Reading a Modelled Interface: A Minibinder Against a Streptomyces Epimerase

The target is 3-hydroxybutyryl-CoA epimerase from Streptomyces, and the sequence below may be only one domain of it.

Target sequence: MSAREPFVVTVCAACDRTAYPPRAACAGCWASDWRQVVVAEGVLDNVTILRRVAGVAELRDVALGVVRLDSGNRVIARIKGHPALGSAVTLSLDEGAVLARPSKNKIKKWWKGA

The site is mostly a face of β-strands. Its middle is greasy: L50, V53, V62, L64, V66 and I76 offer nonpolar side chains. Around them sit four arginines, R51, R52, R74 and R78, which carry positive charge, and N46 and T48, which can form hydrogen bonds. G55 and L59 contribute from loops.

The binder is a minibinder of 77 residues.

Starting design: SERARMKADLILYAFGLVKPGEGYTIEQEMDDRELRTVLNIVRSDLRRNGFEENRDYVLRARRRGKKWIITLQRLKN

The predicted pose of the binder on its target:
Amino acid sequence: MSAREPFVVTVCAACDRTAYPPRAACAGCWASDWRQVVVAEGVLDNVTILRRVAGVAELRDVALGVVRLDSGNRVIARIKGHPALGSAVTLSLDEGAVLARPSKNKIKKWWKGA
Amino acid sequence: SERARMKADLILYAFGLVKPGEGYTIEQEMDDRELRTVLNIVRSDLRRNGFEENRDYVLRARRRGKKWIITLQRLKN
């Protein structure tokens, strides 16, 4: 049984400040009560290709990127597909690693409605 | 330098994806001063976590036009 999990952050129960990674105390009000909040999307801020230096026959490039959340927090994710910088990406967890993939494309719909 | 930290964090994340004896490269656009800052952050964070340069890893950078090619090789033992 294998499924991607939602990406979650912690939000201070007292003042609603977001923390990622989790903190013991809120940076804004010093409270210690937190709730989990699913963050489904972010904005792709930076992308690089991780290229492995081969000691083995199999080489696999991995796209890594920085995703900016609405909270102002940033998270490093493995990038699937080919999202453009500045575009919306959908976030999930896969075996503890954050994944980001392009959000659904709505641009072509815009042109047809004229 | 928030930008330098962000670039260093990408290198540090990749460090956790490879095993001793493996290495990787990352390409990043930056000037020489920013490169210095990025590499210093990487070295400092790795030392804090018990990894010493030239014992546990080798870190090199090579210019290619406007980009730097940063190579990290994890050492066996």

Two parts of it do most of the touching. Helix 1 lays M6, L10 and Y13 over target residues V66, L64 and I76, with A14 against L50. Strand 1 runs beside the target's own strand: the backbones of G23 and T25 hydrogen-bond to the backbones of V53 and R51, the backbone of E27 bonds to T48, and Y24 and I26 pack on L50. Two acids pair with arginines, E2 with R74 and E22 with R52.

Every structure and every binding effect here is computed, not measured, so read each one as a prediction. Each variant is compared with the current lead, the best design so far.

1. Variant D9E+E22H+E27L → predicted affinity loss, so the starting design stays the current lead. In that lead, D9 on helix 1 only grazes I76, while strand 1 supplies more: E22 pairs with R52, and the backbone of E27 bonds to T48. The model of the variant doesn't settle on a reliable docked arrangement, so no new contacts can be read. One plausible factor is E22H, since histidine lacks the full negative charge that suits an arginine, but the three replacements can't be separated.

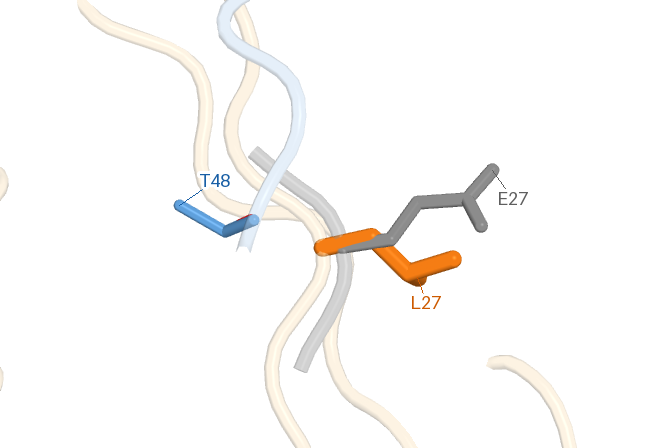
Close-up of E27L, with the old side chain in gray, the new one in orange and target residue T48 in blue. Here and below, any dashes link polar atoms that lie close in one sampled model; some don't hold up in repeat predictions, and the text doesn't count them.

2. Honestly, the L17E+E22D+G23F mutant looks like a step backward in predicted binding, and the current lead is unchanged. L17, near the end of helix 1, lightly touches L50 and R78; E22 pairs with R52; G23 bonds backbone to backbone with V53. Again the model gives no trustworthy pose to compare. Phenylalanine is far bulkier than glycine, so G23F may crowd the spot where the two strands meet, though the other two replacements could be at fault as well.

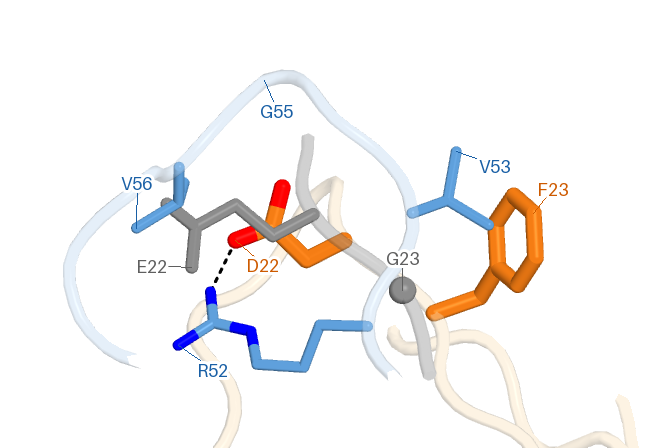
Close-up of G23F and E22D, with target residues R52, V53, G55 and V56.

3. Summary for A14G: a predicted improvement, and this variant becomes the current lead. Position 14 lies on helix 1, where alanine packs on L50. Glycine has no side chain beyond a hydrogen, and its contact with L50 shrinks to a light touch. In exchange, the neighbouring Y13 gains a hydrogen bond to R78. The smaller residue may give the helix room to settle closer or at a better angle. As the only replacement made, A14G earns the credit.

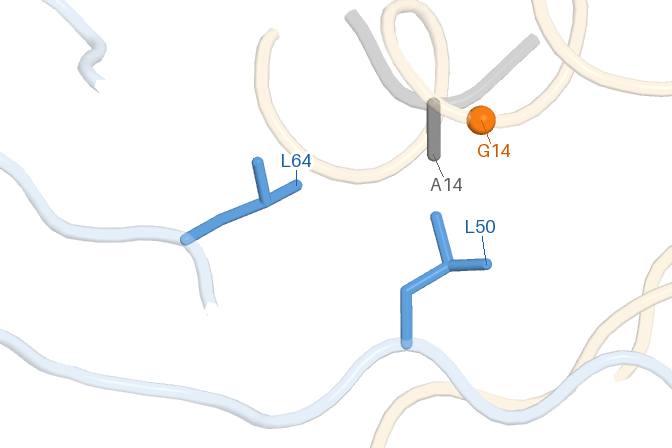
Close-up of A14G, with target residues L50 and L64.

4. Variant E22P+Y24M+I26M → predicted affinity loss; the A14G design remains the current lead. All three positions are on strand 1. In the lead's model E22 now only grazes V53, and proline there does little more, brushing V53 and A54. Y24 packs on both L50 and R52, whereas M24 keeps only L50. M26 holds the same T48 and L50 contacts as I26. Elsewhere, L10 lets go of T48 and Y13 loses its bond to R78. Methionine has no aromatic ring to lay against R52, which may be part of the cost, but the trio isn't separated.

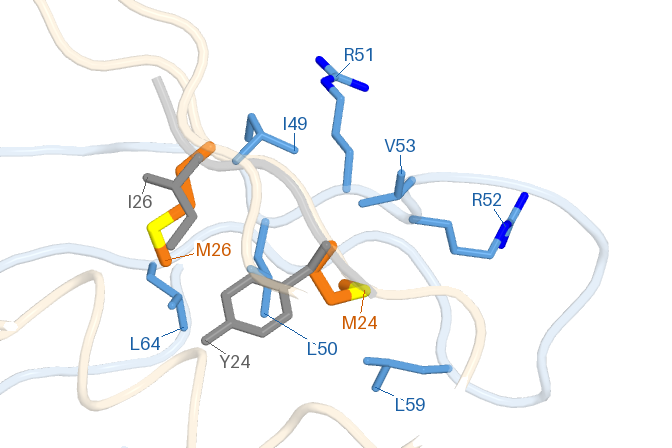
Close-up of Y24M and I26M, with target residues I49, L50, R51, R52, V53, L59 and L64.

5. Honestly, the M6Q mutant looks like a wash in predicted binding, so the current lead keeps its methionine. M6 sits on helix 1 and packs on V66 and R74; Q6 packs on the same two residues. The two side chains are similar in length, which probably explains why the polar one can stand in at the edge of the greasy patch.

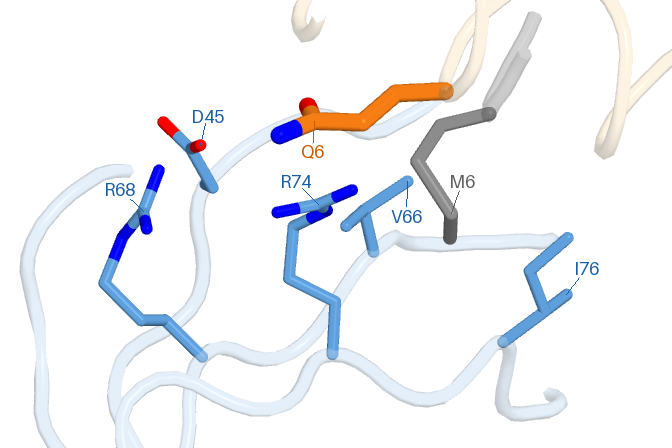
Close-up of M6Q, with target residues D45, V66, R68, R74 and I76.

6. Summary for E2Y: a neutral change by prediction, and the current lead stands. E2, in the loop before helix 1, both packs on R74 and forms a salt bridge with it. Y2 gives up the salt bridge but still packs on R74. An aromatic ring can sit favorably against an arginine, which may make up for the lost charge pairing.

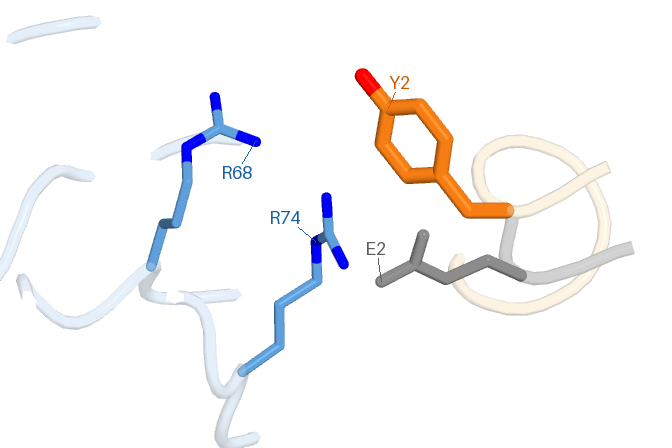
Close-up of E2Y, with target residues R68 and R74.

7. Variant E27A → predicted affinity parity, with no change of lead. E27 is on strand 1, and its hydrogen bond to T48 comes from its backbone. A27 makes the same bond. Since alanine removes nearly all of the side chain without a predicted penalty, the glutamate side chain seems to add little here.

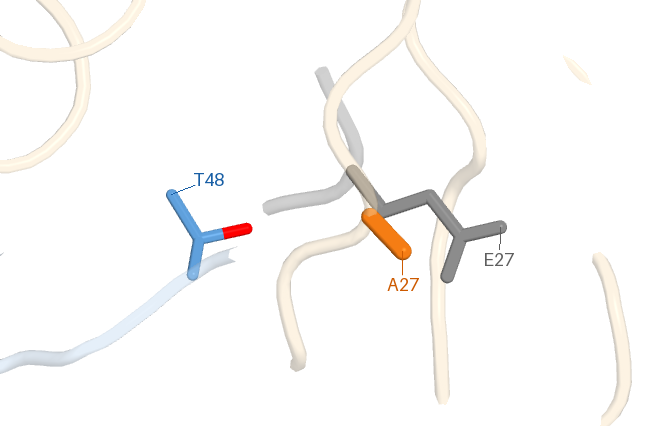
Close-up of E27A, with target residue T48.

8. Honestly, the M6I+Y13R+Q28E mutant looks like a large step backward in predicted binding, and it is dropped. I6 keeps R74 but loses V66. R13 still packs on L64 and I76, yet trades the tyrosine's bond to R78 for one from its side chain to the backbone of I76. E28 gains a hydrogen bond to T48, where Q28 only brushed N46, while the backbone bond from E27 to T48 disappears. Placing an arginine near the target's R78 sets like charges close together, a likely contributor, though the drop belongs to the whole set.

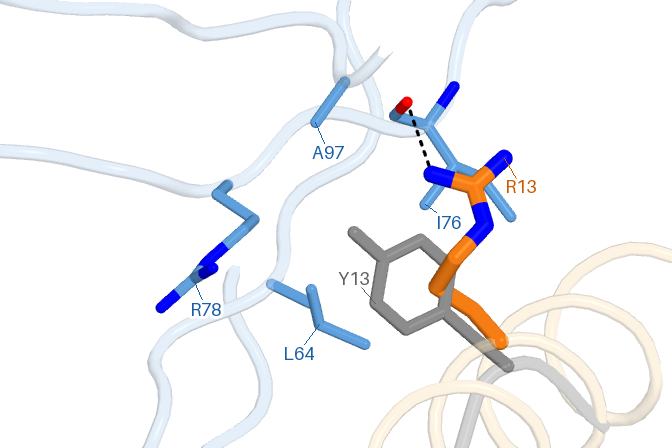
Close-up of Y13R, with target residues L64, I76, R78 and A97.

9. Summary for Y13F+I26L+Q28M: a neutral change in the predictions, so the current lead is kept. F13 loses the hydrogen bond to R78 but packs on L64, I76 and also A77. L26 covers T48 and L50 just as I26 does. M28 has no steady contact, L17 gains V62, and two contacts with T48 go, from L10 and from the backbone of E27. Phenylalanine keeps the ring and drops only the hydroxyl, so the greasy contact probably survives well. With three replacements together, small gains and losses could be cancelling.

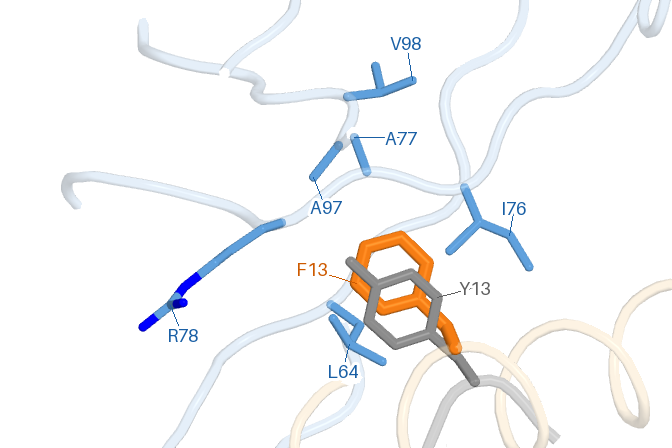
Close-up of Y13F, with target residues L64, I76, A77, R78, A97 and V98.

10. Variant R3N+Y24F+T25S → predicted affinity gain, and all three replacements join A14G in the new current lead. In the loop, R3 has no steady contact, while N3 lightly touches R74. On strand 1, F24 packs on L50 and R52 exactly as Y24 does, and S25 keeps the backbone-to-backbone bond with R51. Q28 also gains a hydrogen bond to N46. Removing a positive charge near R74 may ease repulsion, but the gain can't be assigned to any one of the three.

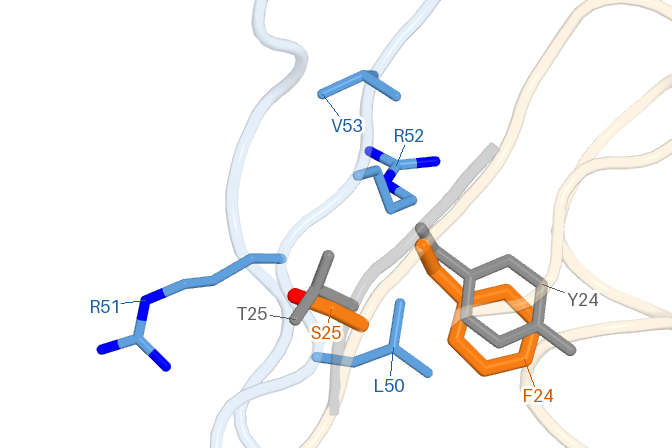
Close-up of Y24F and T25S, with target residues L50, R51, R52 and V53.

11. Honestly, the G21A mutant looks like a step backward in predicted binding, and glycine stays in the current lead. G21, at the start of strand 1, grazes A54 and G55; A21 grazes only G55. Away from the replacement, E2 stops packing on R74. These are small shifts, and they don't really explain the setback. What can be said is that even one added methyl group is predicted to cost something here.

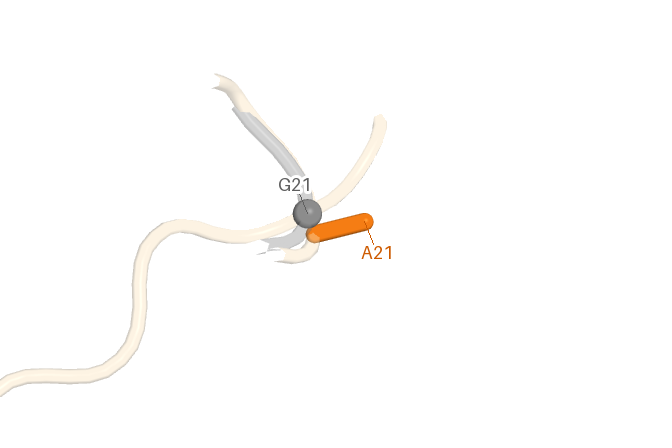
Close-up of G21A, where no target residue is near enough to be drawn.

12. Summary for D9A+L10E+L17Y: a predicted setback, leaving the current lead as it was. L10 packs on T48, L64, V66 and I76; E10 keeps only T48, with a hydrogen bond added. A9 grazes I76 just as D9 does. Y17 holds V62 and adds R52 and R78. There are other gains, including a salt bridge from E22 to R52, yet E2 leaves R74 and F24 leaves R52. The likeliest weak point is the charged glutamate facing a greasy patch, though the replacements weren't tried apart.

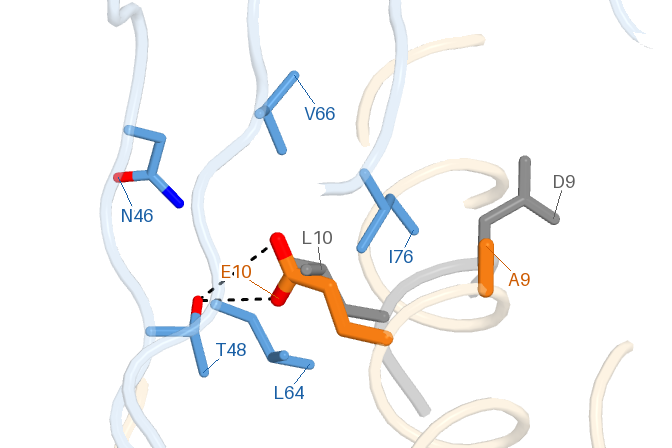
Close-up of L10E and D9A, with target residues N46, T48, L64, V66 and I76.

13. Variant N3S+L10V+E22R → predicted affinity loss, and a large one; the current lead holds. V10 keeps T48 but loses L64, V66 and I76. S3 gives up the light touch on R74. E22 packs on A54 and L59 in the lead, while R22 packs on V56 instead. Y13 loses its bond to R78, and both V18 and F24 come away from R52. Valine is shorter than leucine, so it may not fill the same space, but E22R also adds positive charge beside an arginine-rich site, and the two effects are tangled.

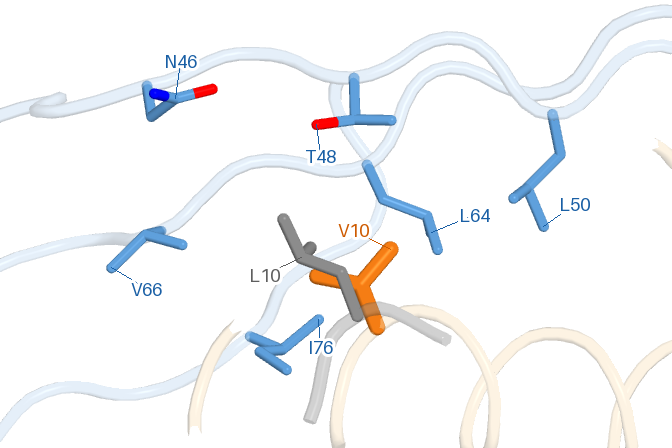
Close-up of L10V, with target residues N46, T48, L50, L64, V66 and I76.

14. Honestly, the E22Y+I26H+Q73Y mutant looks like a large step backward in predicted binding, and none of it is carried forward. Y22 shifts from A54 and L59 to G55 and V56. H26 packs on T48 and L50, where I26 packs on L50 alone. Y73, on strand 3, loses even the light touch Q73 has with V53. E2 and F24 lose their arginines, R74 and R52, and Q28 loses N46. Histidine is more polar than isoleucine and so a poorer match for L50, but that is only a partial explanation for a drop this size.

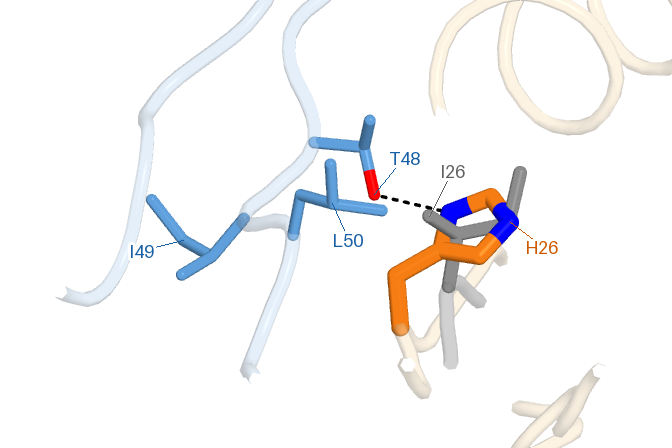
Close-up of I26H, with target residues T48, I49 and L50.

15. Summary for E2M+D9A+D31T: an improvement by prediction, and the three replacements enter the current lead. M2 leaves R74 and packs on N46 and V66 instead, while M6 adds I76 to its contacts. A9 touches I76 as lightly as D9 did, and position 31, in a loop, has no steady contact before or after. Some bonds are lost: L10 no longer packs on T48, the backbone of E27 no longer bonds to it, and Q28 loses N46. Methionine's nonpolar side chain suits V66, which may help, but the gain is shared by the group.

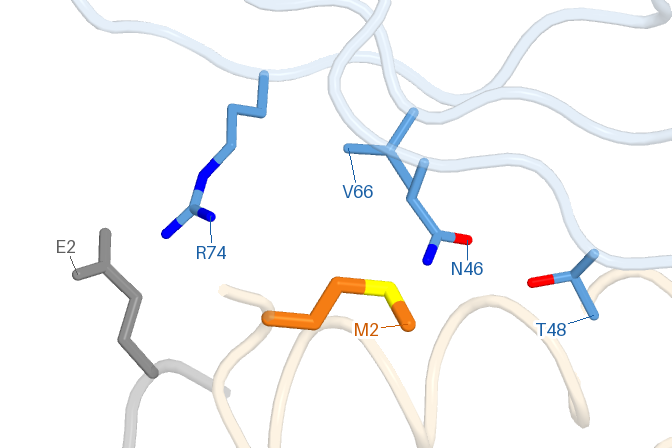
Close-up of E2M, with the old binder laid onto the new pose and target residues N46, T48, V66 and R74.

16. Variant K76P → predicted affinity parity, so the current lead is unchanged. The binder's K76 lies in the loop near its tail end and has no steady contact with the target; neither does P76. With nothing at the interface to disturb, a neutral result is unsurprising.

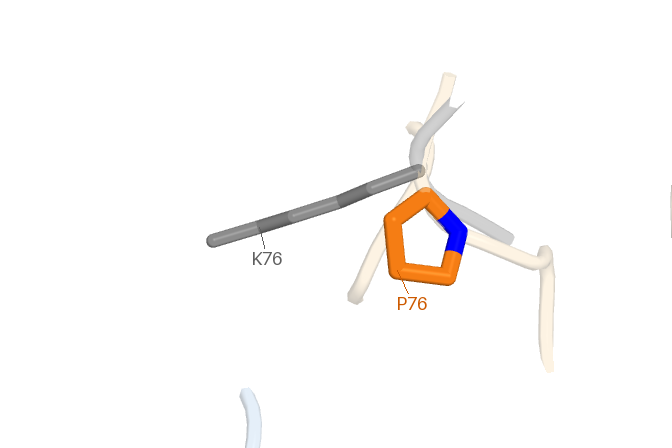
Close-up of K76P, where no target residue is near enough to be drawn.

17. Honestly, the A9I+L10R+F24Q mutant looks like a large step backward in predicted binding, and the current lead stays. The binder docks in a different pose, so contacts can't be matched one for one. I9 now packs on T48, L64 and V66, taking over part of the patch that L10 covers in the lead. R10 packs on L50, and Q24 has no steady contact where F24 held L50 and R52. Two greasy residues have become polar or charged, which plausibly undermines the original docking, though A9I may also play a part.

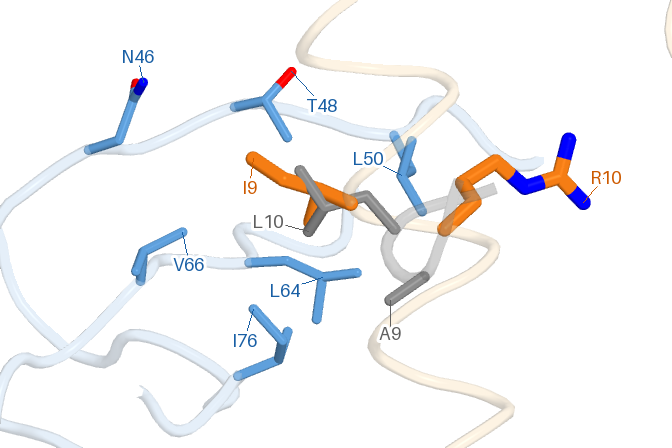
Close-up of L10R and A9I, with target residues N46, T48, L50, L64, V66 and I76.

18. Summary for A9L+S25V+N40S: a predicted setback, with the current lead retained. L9 still only grazes I76, despite its larger size. V25 keeps the backbone-to-backbone bond with R51 and packs on that residue too. Position 40, on helix 2, has no steady contact either way. The visible loss is Y13's hydrogen bond to R78, replaced by simple packing. Bulkier side chains at 9 or 25 may nudge the helix out of place, but the contacts don't settle which.

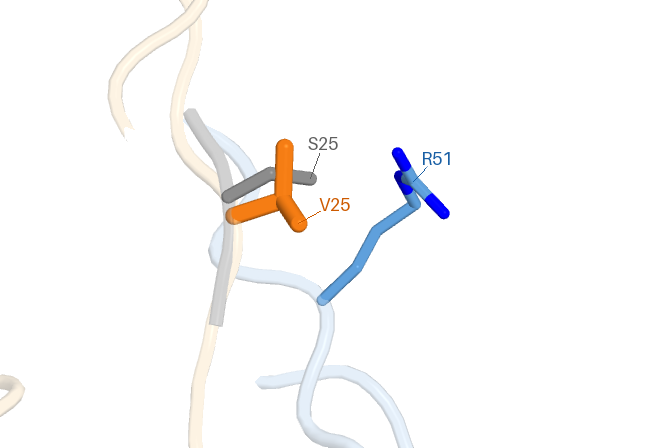
Close-up of S25V, with target residue R51.

19. Variant E22L → predicted affinity loss, and E22 is kept. In the lead, E22 on strand 1 packs on A54 and L59; L22 merely grazes R52. The damage reaches further: Y13 loses its bond to R78, L17 loses V62 and V18 loses R52. Leucine lacks glutamate's negative charge, which may matter in a neighbourhood this rich in arginine, even though the lead's model shows no salt bridge at this position. Here the replacement is alone, so the predicted loss is its own.

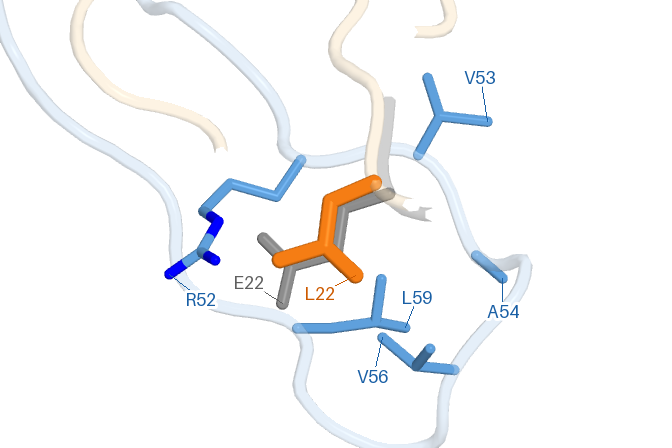
Close-up of E22L, with target residues R52, V53, A54, V56 and L59.

The overall best is therefore the lead from variant 15, which carries E2M, R3N, D9A, A14G, Y24F, T25S and D31T. Its predicted binding is far better than the starting design's, and its modelled interface is confident.

Final design: SMNARMKAALILYGFGLVKPGEGFSIEQEMTDRELRTVLNIVRSDLRRNGFEENRDYVLRARRRGKKWIITLQRLKN

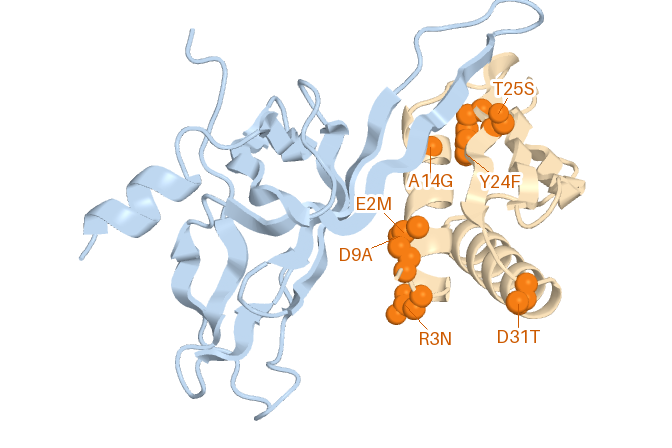
The whole final complex, target in pale blue and binder in pale orange, with side chains that differ from the start shown as orange spheres.

What this target wants from a binder

The predictions favor a greasy helix face set against L64, V66 and I76. L10 is its centre: glutamate, valine and arginine there all appear in losing variants, though never alone. At 13, an aromatic ring looks suitable; phenylalanine is tolerated in a mixed variant, while arginine belongs to a large loss. Position 6 is more forgiving, since glutamine matches methionine. At 17, leucine reaches V62, and neither glutamate nor tyrosine comes with a gain.

On strand 1, the predictions favor an aromatic residue at 24, covering L50 and R52, and an aliphatic one at 26, where isoleucine or leucine serves. Positions 23 and 25 work through their backbones, so small residues, glycine and serine, are the safer choice. E22 deserves particular respect: every variant that replaces it loses, including leucine on its own. The side chain at 27 matters little.

Small residues are also favored at 14, where glycine wins alone, and at 21, where alanine loses alone for reasons the contacts don't show. Alanine at 9 is part of a winning set, whereas larger residues there appear only in losing ones. At position 2, tyrosine matches glutamate, and methionine arrives with a gain.

What to avoid, on this evidence, is charge against the greasy patch, extra positive charge among the arginines, and bulk where the strands pair. Where replacements came together, treat the lesson as a lead to test singly.